Scientist: The target is a bacterial TetR regulatory protein: MLAEIGEGVHSGSGRGRPRSEASQAAVLAATTELLKETSLRDLSIEAIARKAGVGKLTIYRWWPSKAYVALDAVMYSMRKNVVPPDTGSAERDFALHLRSVIRFYTGPVGRTFRQLLAEGQNDPEFGEVFLQRFLMPRREVIESIWKRGVDRGDIKSDLAMDTVLDLISGPMIFRLLTGHAPLSDAQADALIAGAFRGVGKEPARPTVKGKR

The starting nanobody, numbered sequentially along its chain, is: QVQLQESGGGLVQPGGSLRLSCAASGLTFRAYAMGWFRQAPGKEREFVAMIASGGPGTDYADSVKGRFTISRDNGKNTVYLQMDSLKPEDTAVYYCAAARRIPLSWGDLSEWDSWGQGTQVTVSS

Backbone model:
Amino acid sequence: MLAEIGEGVHSGSGRGRPRSEASQAAVLAATTELLKETSLRDLSIEAIARKAGVGKLTIYRWWPSKAYVALDAVMYSMRKNVVPPDTGSAERDFALHLRSVIRFYTGPVGRTFRQLLAEGQNDPEFGEVFLQRFLMPRREVIESIWKRGVDRGDIKSDLAMDTVLDLISGPMIFRLLTGHAPLSDAQADALIAGAFRGVGKEPARPTVKGKR
Amino acid sequence: QVQLQESGGGLVQPGGSLRLSCAASGLTFRAYAMGWFRQAPGKEREFVAMIASGGPGTDYADSVKGRFTISRDNGKNTVYLQMDSLKPEDTAVYYCAAARRIPLSWGDLSEWDSWGQGTQVTVSS
């Protein structure tokens, strides 16, 4: 979607002023390309404006700062991975989801994500925007996995959803921020298996006949 | 969770003015782009105006440009639509809408996450 919008299919000369929608798409496409080569710290509104073919004031009409532009650019680059897995097993669904998320965050976008999270620590107003635009919608995706798991009996119903979702996602985020341990498909599976020893429904007990 | 409630509709003579309000709750209001849509009898719901979440950016449908002004008060979690020089063609139910992400196509209803119940505006000839 962003690539189609950002490609600028119009070539005619003498047209009126570009539509606001076309300008915004160009800004996000330019920002995405620049973030492949530079950090959020080094990103400049001037560079974005030049690459997008707009004035700096046009950018500031829609975004208060480069952090807001970068957030929206990241948001649109992530559209393809919206549908949660639905295999009939909450543990498998979470593992598949976590593998997909890890692949995304260990690529170029992962640097930008960490920098946006850090920006939220320095600017509480941006931190709220980041939560609402990025984190909450991503969390909503995995809420469906949790709900199906509780309904099926895969997940203990006495733990709060937010606790379970934090146990699922938190260790991956901690490793992403610190870099202290690897992130791979095998590590995603191990993290989920560990979490499910705490949140998964216990298997049926063996029959006891005067046991030990 | 997100609730939007419009008010300020009513009956007005051609050339008159109305100010619509939309009070928002259950959200971090400043993080949302806000919009107004309208639906006349027998017609599809159509875009009227939008205002950006962070900057002063606004945009309007051509049919209302110069007559309508959208604004927001982040302290009151409220978006407004000032409607001046009203015409009979402006008769419609007006809906408030909110989006977590900047819409790339304002008129695409699917890009708006939350909707109010609407308020009737009638411009009698």

Where do they meet?

Colleague: On a mostly helical surface running from the target's E21 and Q24, past R61, W62 and Y76, to R133 and E140. All structures and binding outcomes here are computed, and none has been measured.

Scientist: What does T28→A + G54→F + G57→W do to the nanobody?

Colleague: Predicted affinity falls sharply. In CDR1, T28 rests against the target's E128 and Q132; in CDR2, G54 grazes target P64 and G57 makes a backbone hydrogen bond with target R61. The mutant has no reliable placement, so the cause is unclear.

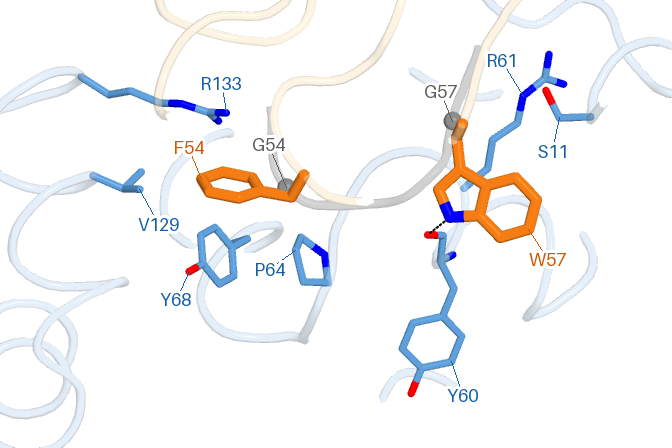
G54→F and G57→W near target R61, P64 and Y68, with old side chains gray, new ones orange and target residues blue. Each close-up shows one of several predicted models, with close polar atoms joined by dashes; the text follows the consensus of the predictions, so the two can differ.

Scientist: And A52→V + P56→I?

Colleague: It comes out far behind in the prediction. These CDR2 residues lie against the target's W62 and R61, respectively. Branched replacements may crowd that fit, though their positions are uncertain.

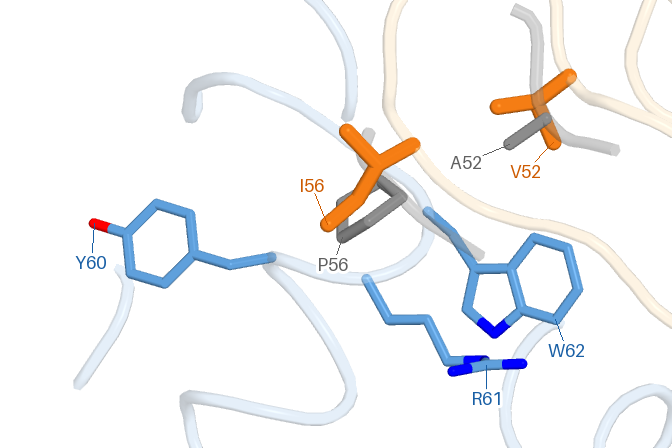
A52→V and P56→I beside target R61 and W62.

Scientist: What about G57→K + L104→Y + S105→H?

Colleague: Predicted binding is much weaker, with no trustworthy arrangement. Besides replacing the glycine, this enlarges CDR3's L104, which contacts target I5 and Y76, and S105, which skims target E21.

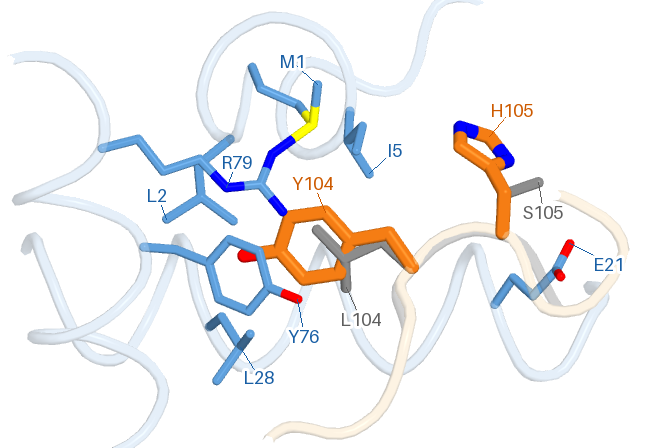
L104→Y and S105→H overlaid on the parent pose near target I5, E21 and Y76.

Scientist: G55→A + G57→P?

Colleague: That is far inferior by the score, and its docking is unresolved. G55 only brushes the target around W62. Proline lacks an amide hydrogen and restricts the backbone, which could disrupt position 57's pairing with target R61.

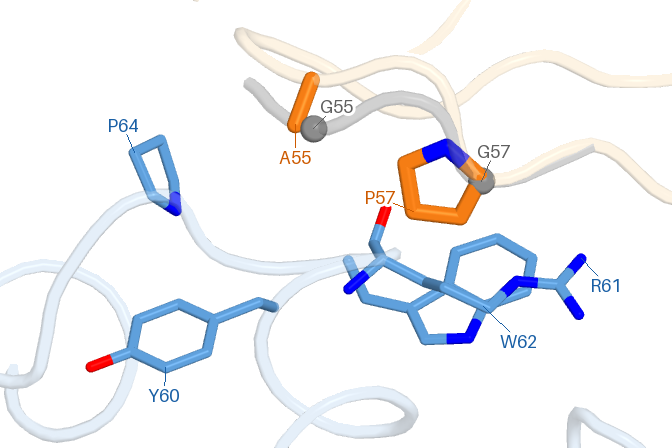
G55→A and G57→P overlaid on the parent pose near target R61 and W62.

Scientist: How does G55→M + D59→F fare?

Colleague: It is predicted to diminish binding greatly. Both original residues make marginal contact with target W62, but the larger ones yield no dependable complex. Light contact need not mean spare room.

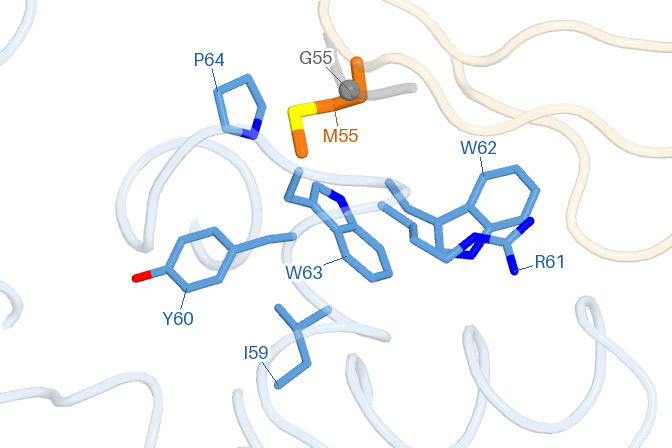
G55→M overlaid on the parent pose near target Y60, W62 and P64.

Scientist: And A31→V + G54→W + I102→P?

Colleague: Predicted affinity rises sharply. V31 keeps alanine's contacts with target V129 and Q132 and its backbone hydrogen bond to R133. W54 lays a broad ring against target W63 and P64, plausibly burying surface that glycine leaves open. In CDR3, P102 trades isoleucine's contacts with target Q24, W62 and Y76 for R133. The credit cannot be divided, and all three enter the parent sequence.

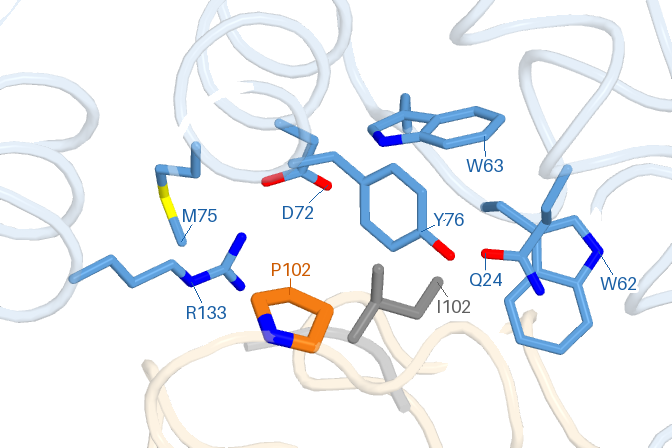
I102→P among target Q24, W62, Y76 and R133.

Scientist: What follows from A99→I + W106→Y?

Colleague: Predicted binding is stronger, and both are kept. Neither residue at 99 steadily contacts the target. Y106 retains the backbone hydrogen bond to target E21 but leaves Q24 and W62. Meanwhile, the binder's T28 gains a hydrogen bond to target Q132, and P102 moves from target R133 to L28 and D72. The benefit may come from this resettling.

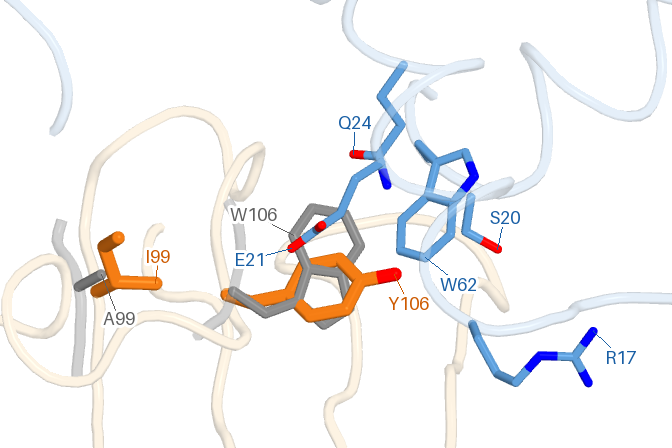
W106→Y and A99→I, with target E21, Q24 and W62.

Scientist: V31→F + S53→R?

Colleague: The mutant falls far behind in the prediction and cannot be placed reliably. V31 and S53 both hydrogen-bond to target R133. Phenylalanine may crowd that spot, while arginine would bring a like charge.

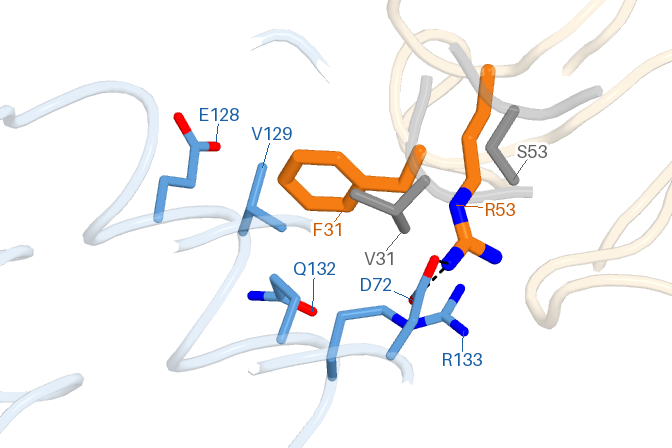
V31→F and S53→R near target V129, Q132 and R133.

Scientist: What about R30→Y + W54→L?

Colleague: Predicted affinity drops steeply. Position 30 stays peripheral. By now W54 spans target W63, P64, Y68, V129 and R133, whereas leucine misses W63 and R133. That suggests the large ring matters, although position 30 may contribute.

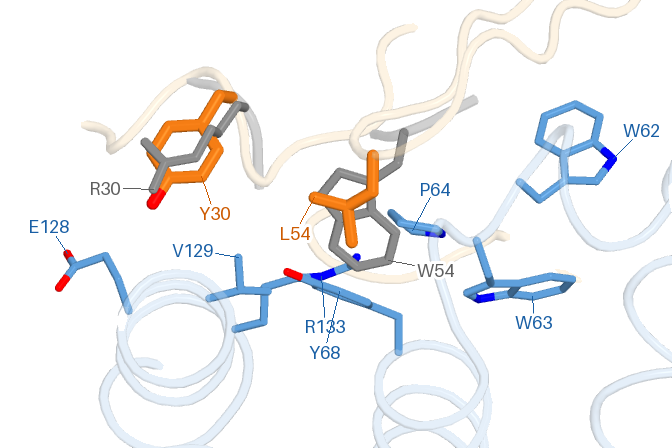
W54→L and R30→Y, with target W63, Y68, V129 and R133.

Scientist: And P102→K + Y106→H?

Colleague: It is much inferior by the score. K102 hydrogen-bonds to target Q24 and H106 adds a bond to target E21, but proline's contacts with target L28, D72 and M75 disappear. The new polar bonds apparently fail to compensate.

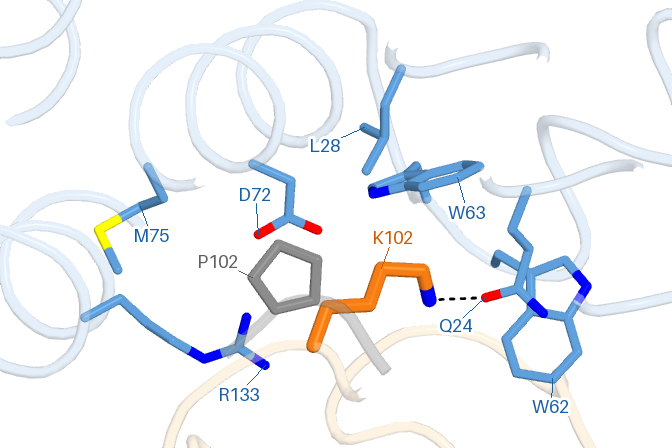
P102→K among target Q24, L28, D72 and M75.

Scientist: T28→S + G57→D?

Colleague: Predicted binding is far weaker, with no settled orientation. Serine keeps a hydroxyl that could reach target Q132 but loses a methyl group. Every mutant replacing G57 fares badly, perhaps because the turn beside target R61 needs glycine's flexibility, though each carries other substitutions.

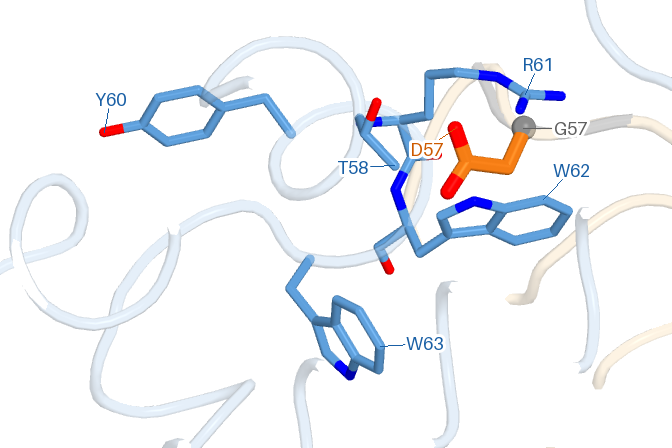
G57→D overlaid on the parent pose near target Y60, R61 and W62.

Scientist: How about V31→I + Y106→F?

Colleague: Predicted affinity falls. I31 keeps its backbone bond to target R133 but loses snug contact with V129 and R133. F106 touches target P18 and E21 without tyrosine's backbone bond. The binder's T28 also loses its hydrogen bond, while its D62 gains a salt bridge to target R19. Even conservative swaps can shift this interface.

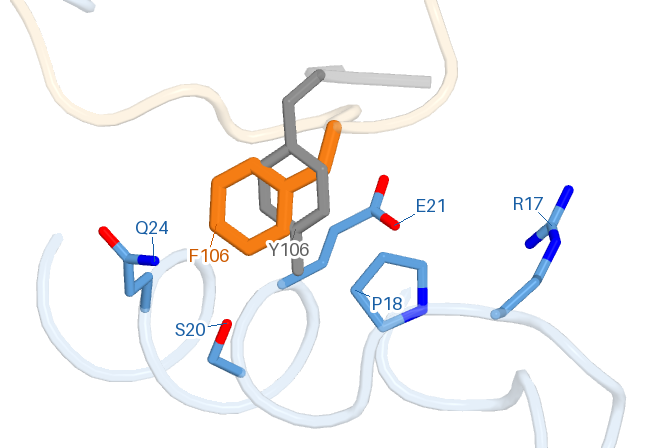
Y106→F near target P18, E21 and Q24.

Scientist: T28→S + V31→F + Y106→K?

Colleague: This comes out far behind in the prediction, without a credible complex. It alters both CDR1 contacts with target Q132 and removes the ring beside target E21. Both F31 mutants fare poorly, which is consistent with limited room there.

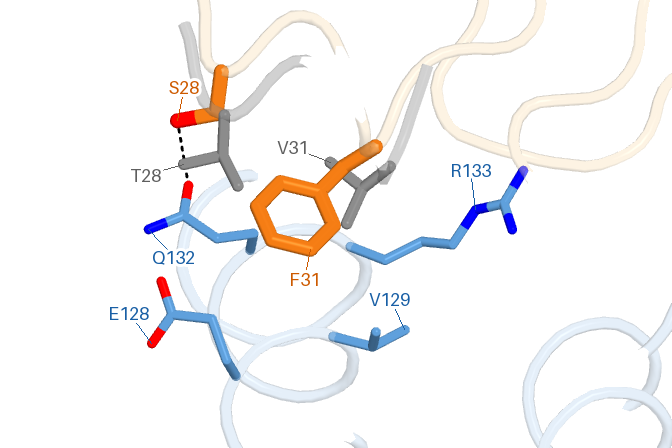
V31→F and T28→S near target V129, Q132 and R133.

Scientist: And S53→L + P56→G?

Colleague: The pair is predicted to diminish binding severely, and the geometry is uncertain. Leucine lacks serine's hydroxyl for bonding to target R133, and glycine removes the rigid ring against target R61.

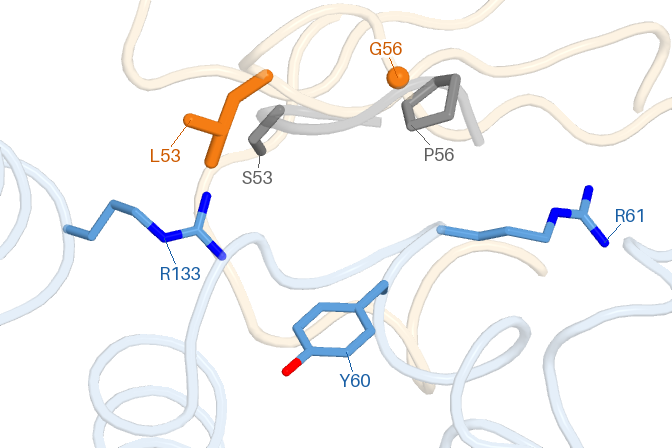
S53→L and P56→G beside target R61 and R133.

Scientist: What does R101→W + P103→V do?

Colleague: It is predicted to boost binding, and both join the parent sequence. R101 only grazes target M75 and R133, whereas W101 nestles against M75, M78 and K80. An aromatic ring plausibly suits those methionines better than a charge does. V103 loses proline's faint contacts, so any effect is probably indirect. The binder's E111 also gains a backbone hydrogen bond, and D113 a salt bridge, to target K80, although CDR3 loses contact with target L28.

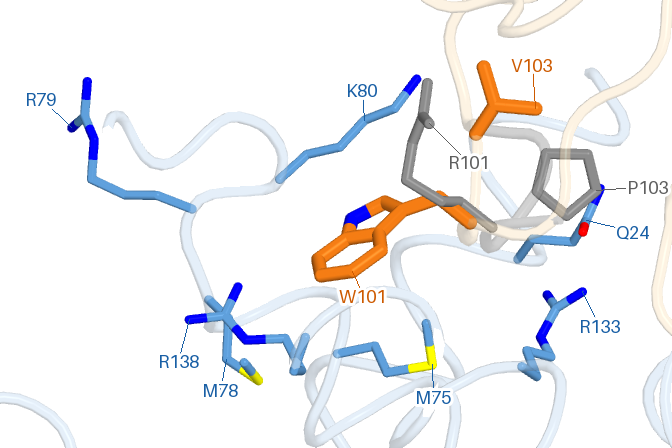
R101→W and P103→V, with target M75, M78 and K80.

Scientist: V31→P + R100→K?

Colleague: Predicted affinity falls a long way, and no placement is convincing. Proline may distort the backbone that bonds to target R133. Lysine keeps the charge but may not reproduce R100's contact with target P137 and salt bridge to E140.

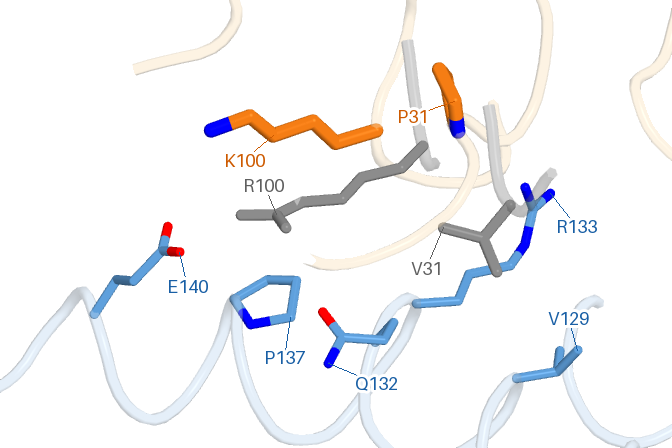
V31→P and R100→K overlaid on the parent pose near target R133, P137 and E140.

Scientist: And T58→Q + P102→D?

Colleague: By the score it is far inferior, with the binding mode unresolved. The binder's T58 makes a backbone bond to target R61. P102 now sits against target D72, M75 and Y76, where aspartate could face repulsion and costly burial.

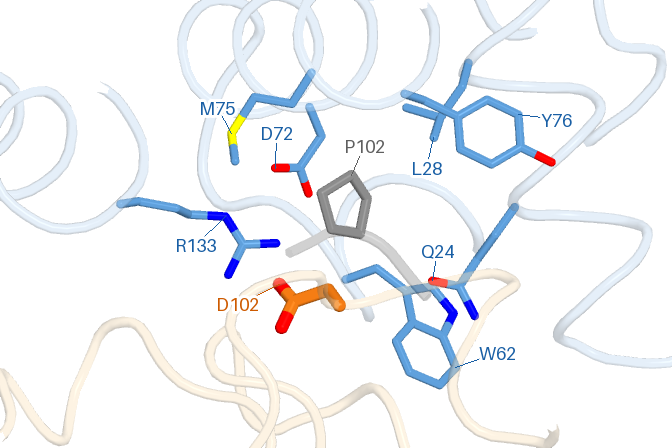
P102→D overlaid on the parent pose near target D72, M75 and Y76.

Scientist: What about Y106→L + G107→N?

Colleague: Predicted binding is much weaker. L106 keeps the backbone bond to target E21 and touches P18, but lacks the hydrogen bond Y106 now makes to target Q24. N107 only skims the target. Farther away, W101 loses target M78 and K80, suggesting a shift that new contacts around target P18 and S20 do not offset.

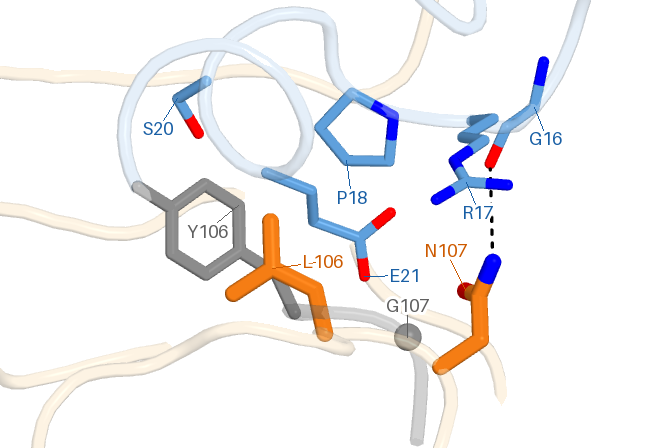
Y106→L and G107→N near target P18 and E21, with the old binder overlaid on the new pose.

Scientist: Which design is best overall?

Colleague: The one carrying A31→V + G54→W + A99→I + R101→W + I102→P + P103→V + W106→Y. It has a confidently modelled interface and is far ahead of the start in the prediction: QVQLQESGGGLVQPGGSLRLSCAASGLTFRVYAMGWFRQAPGKEREFVAMIASWGPGTDYADSVKGRFTISRDNGKNTVYLQMDSLKPEDTAVYYCAAIRWPVLSYGDLSEWDSWGQGTQVTVSS

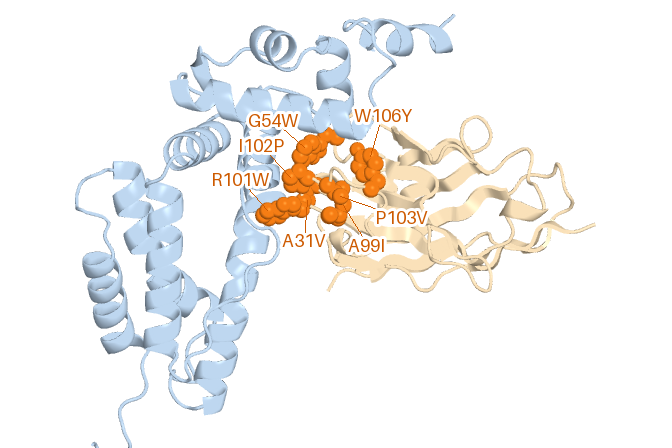
The final complex, with the target pale blue, the binder pale orange and substituted side chains as orange spheres.

Scientist: So what does this target want?

Colleague: The predictions favor large aromatics at two binder positions: W54 against the target's W63, P64 and Y68, and W101 against its methionines. They favor compact nonpolar residues at 31 and 102, and tyrosine at 106 beside target E21 and Q24. The binder's polar anchors are T28 to Q132, S53 to R133, R100 to E140 and D113 to K80.

They also favor preserving A52, G55, P56 and G57 along the target's R61 and W62, and avoiding extra bulk at 31 or 53 and charge at 102. Since substitutions always come in groups, each preference remains an inference.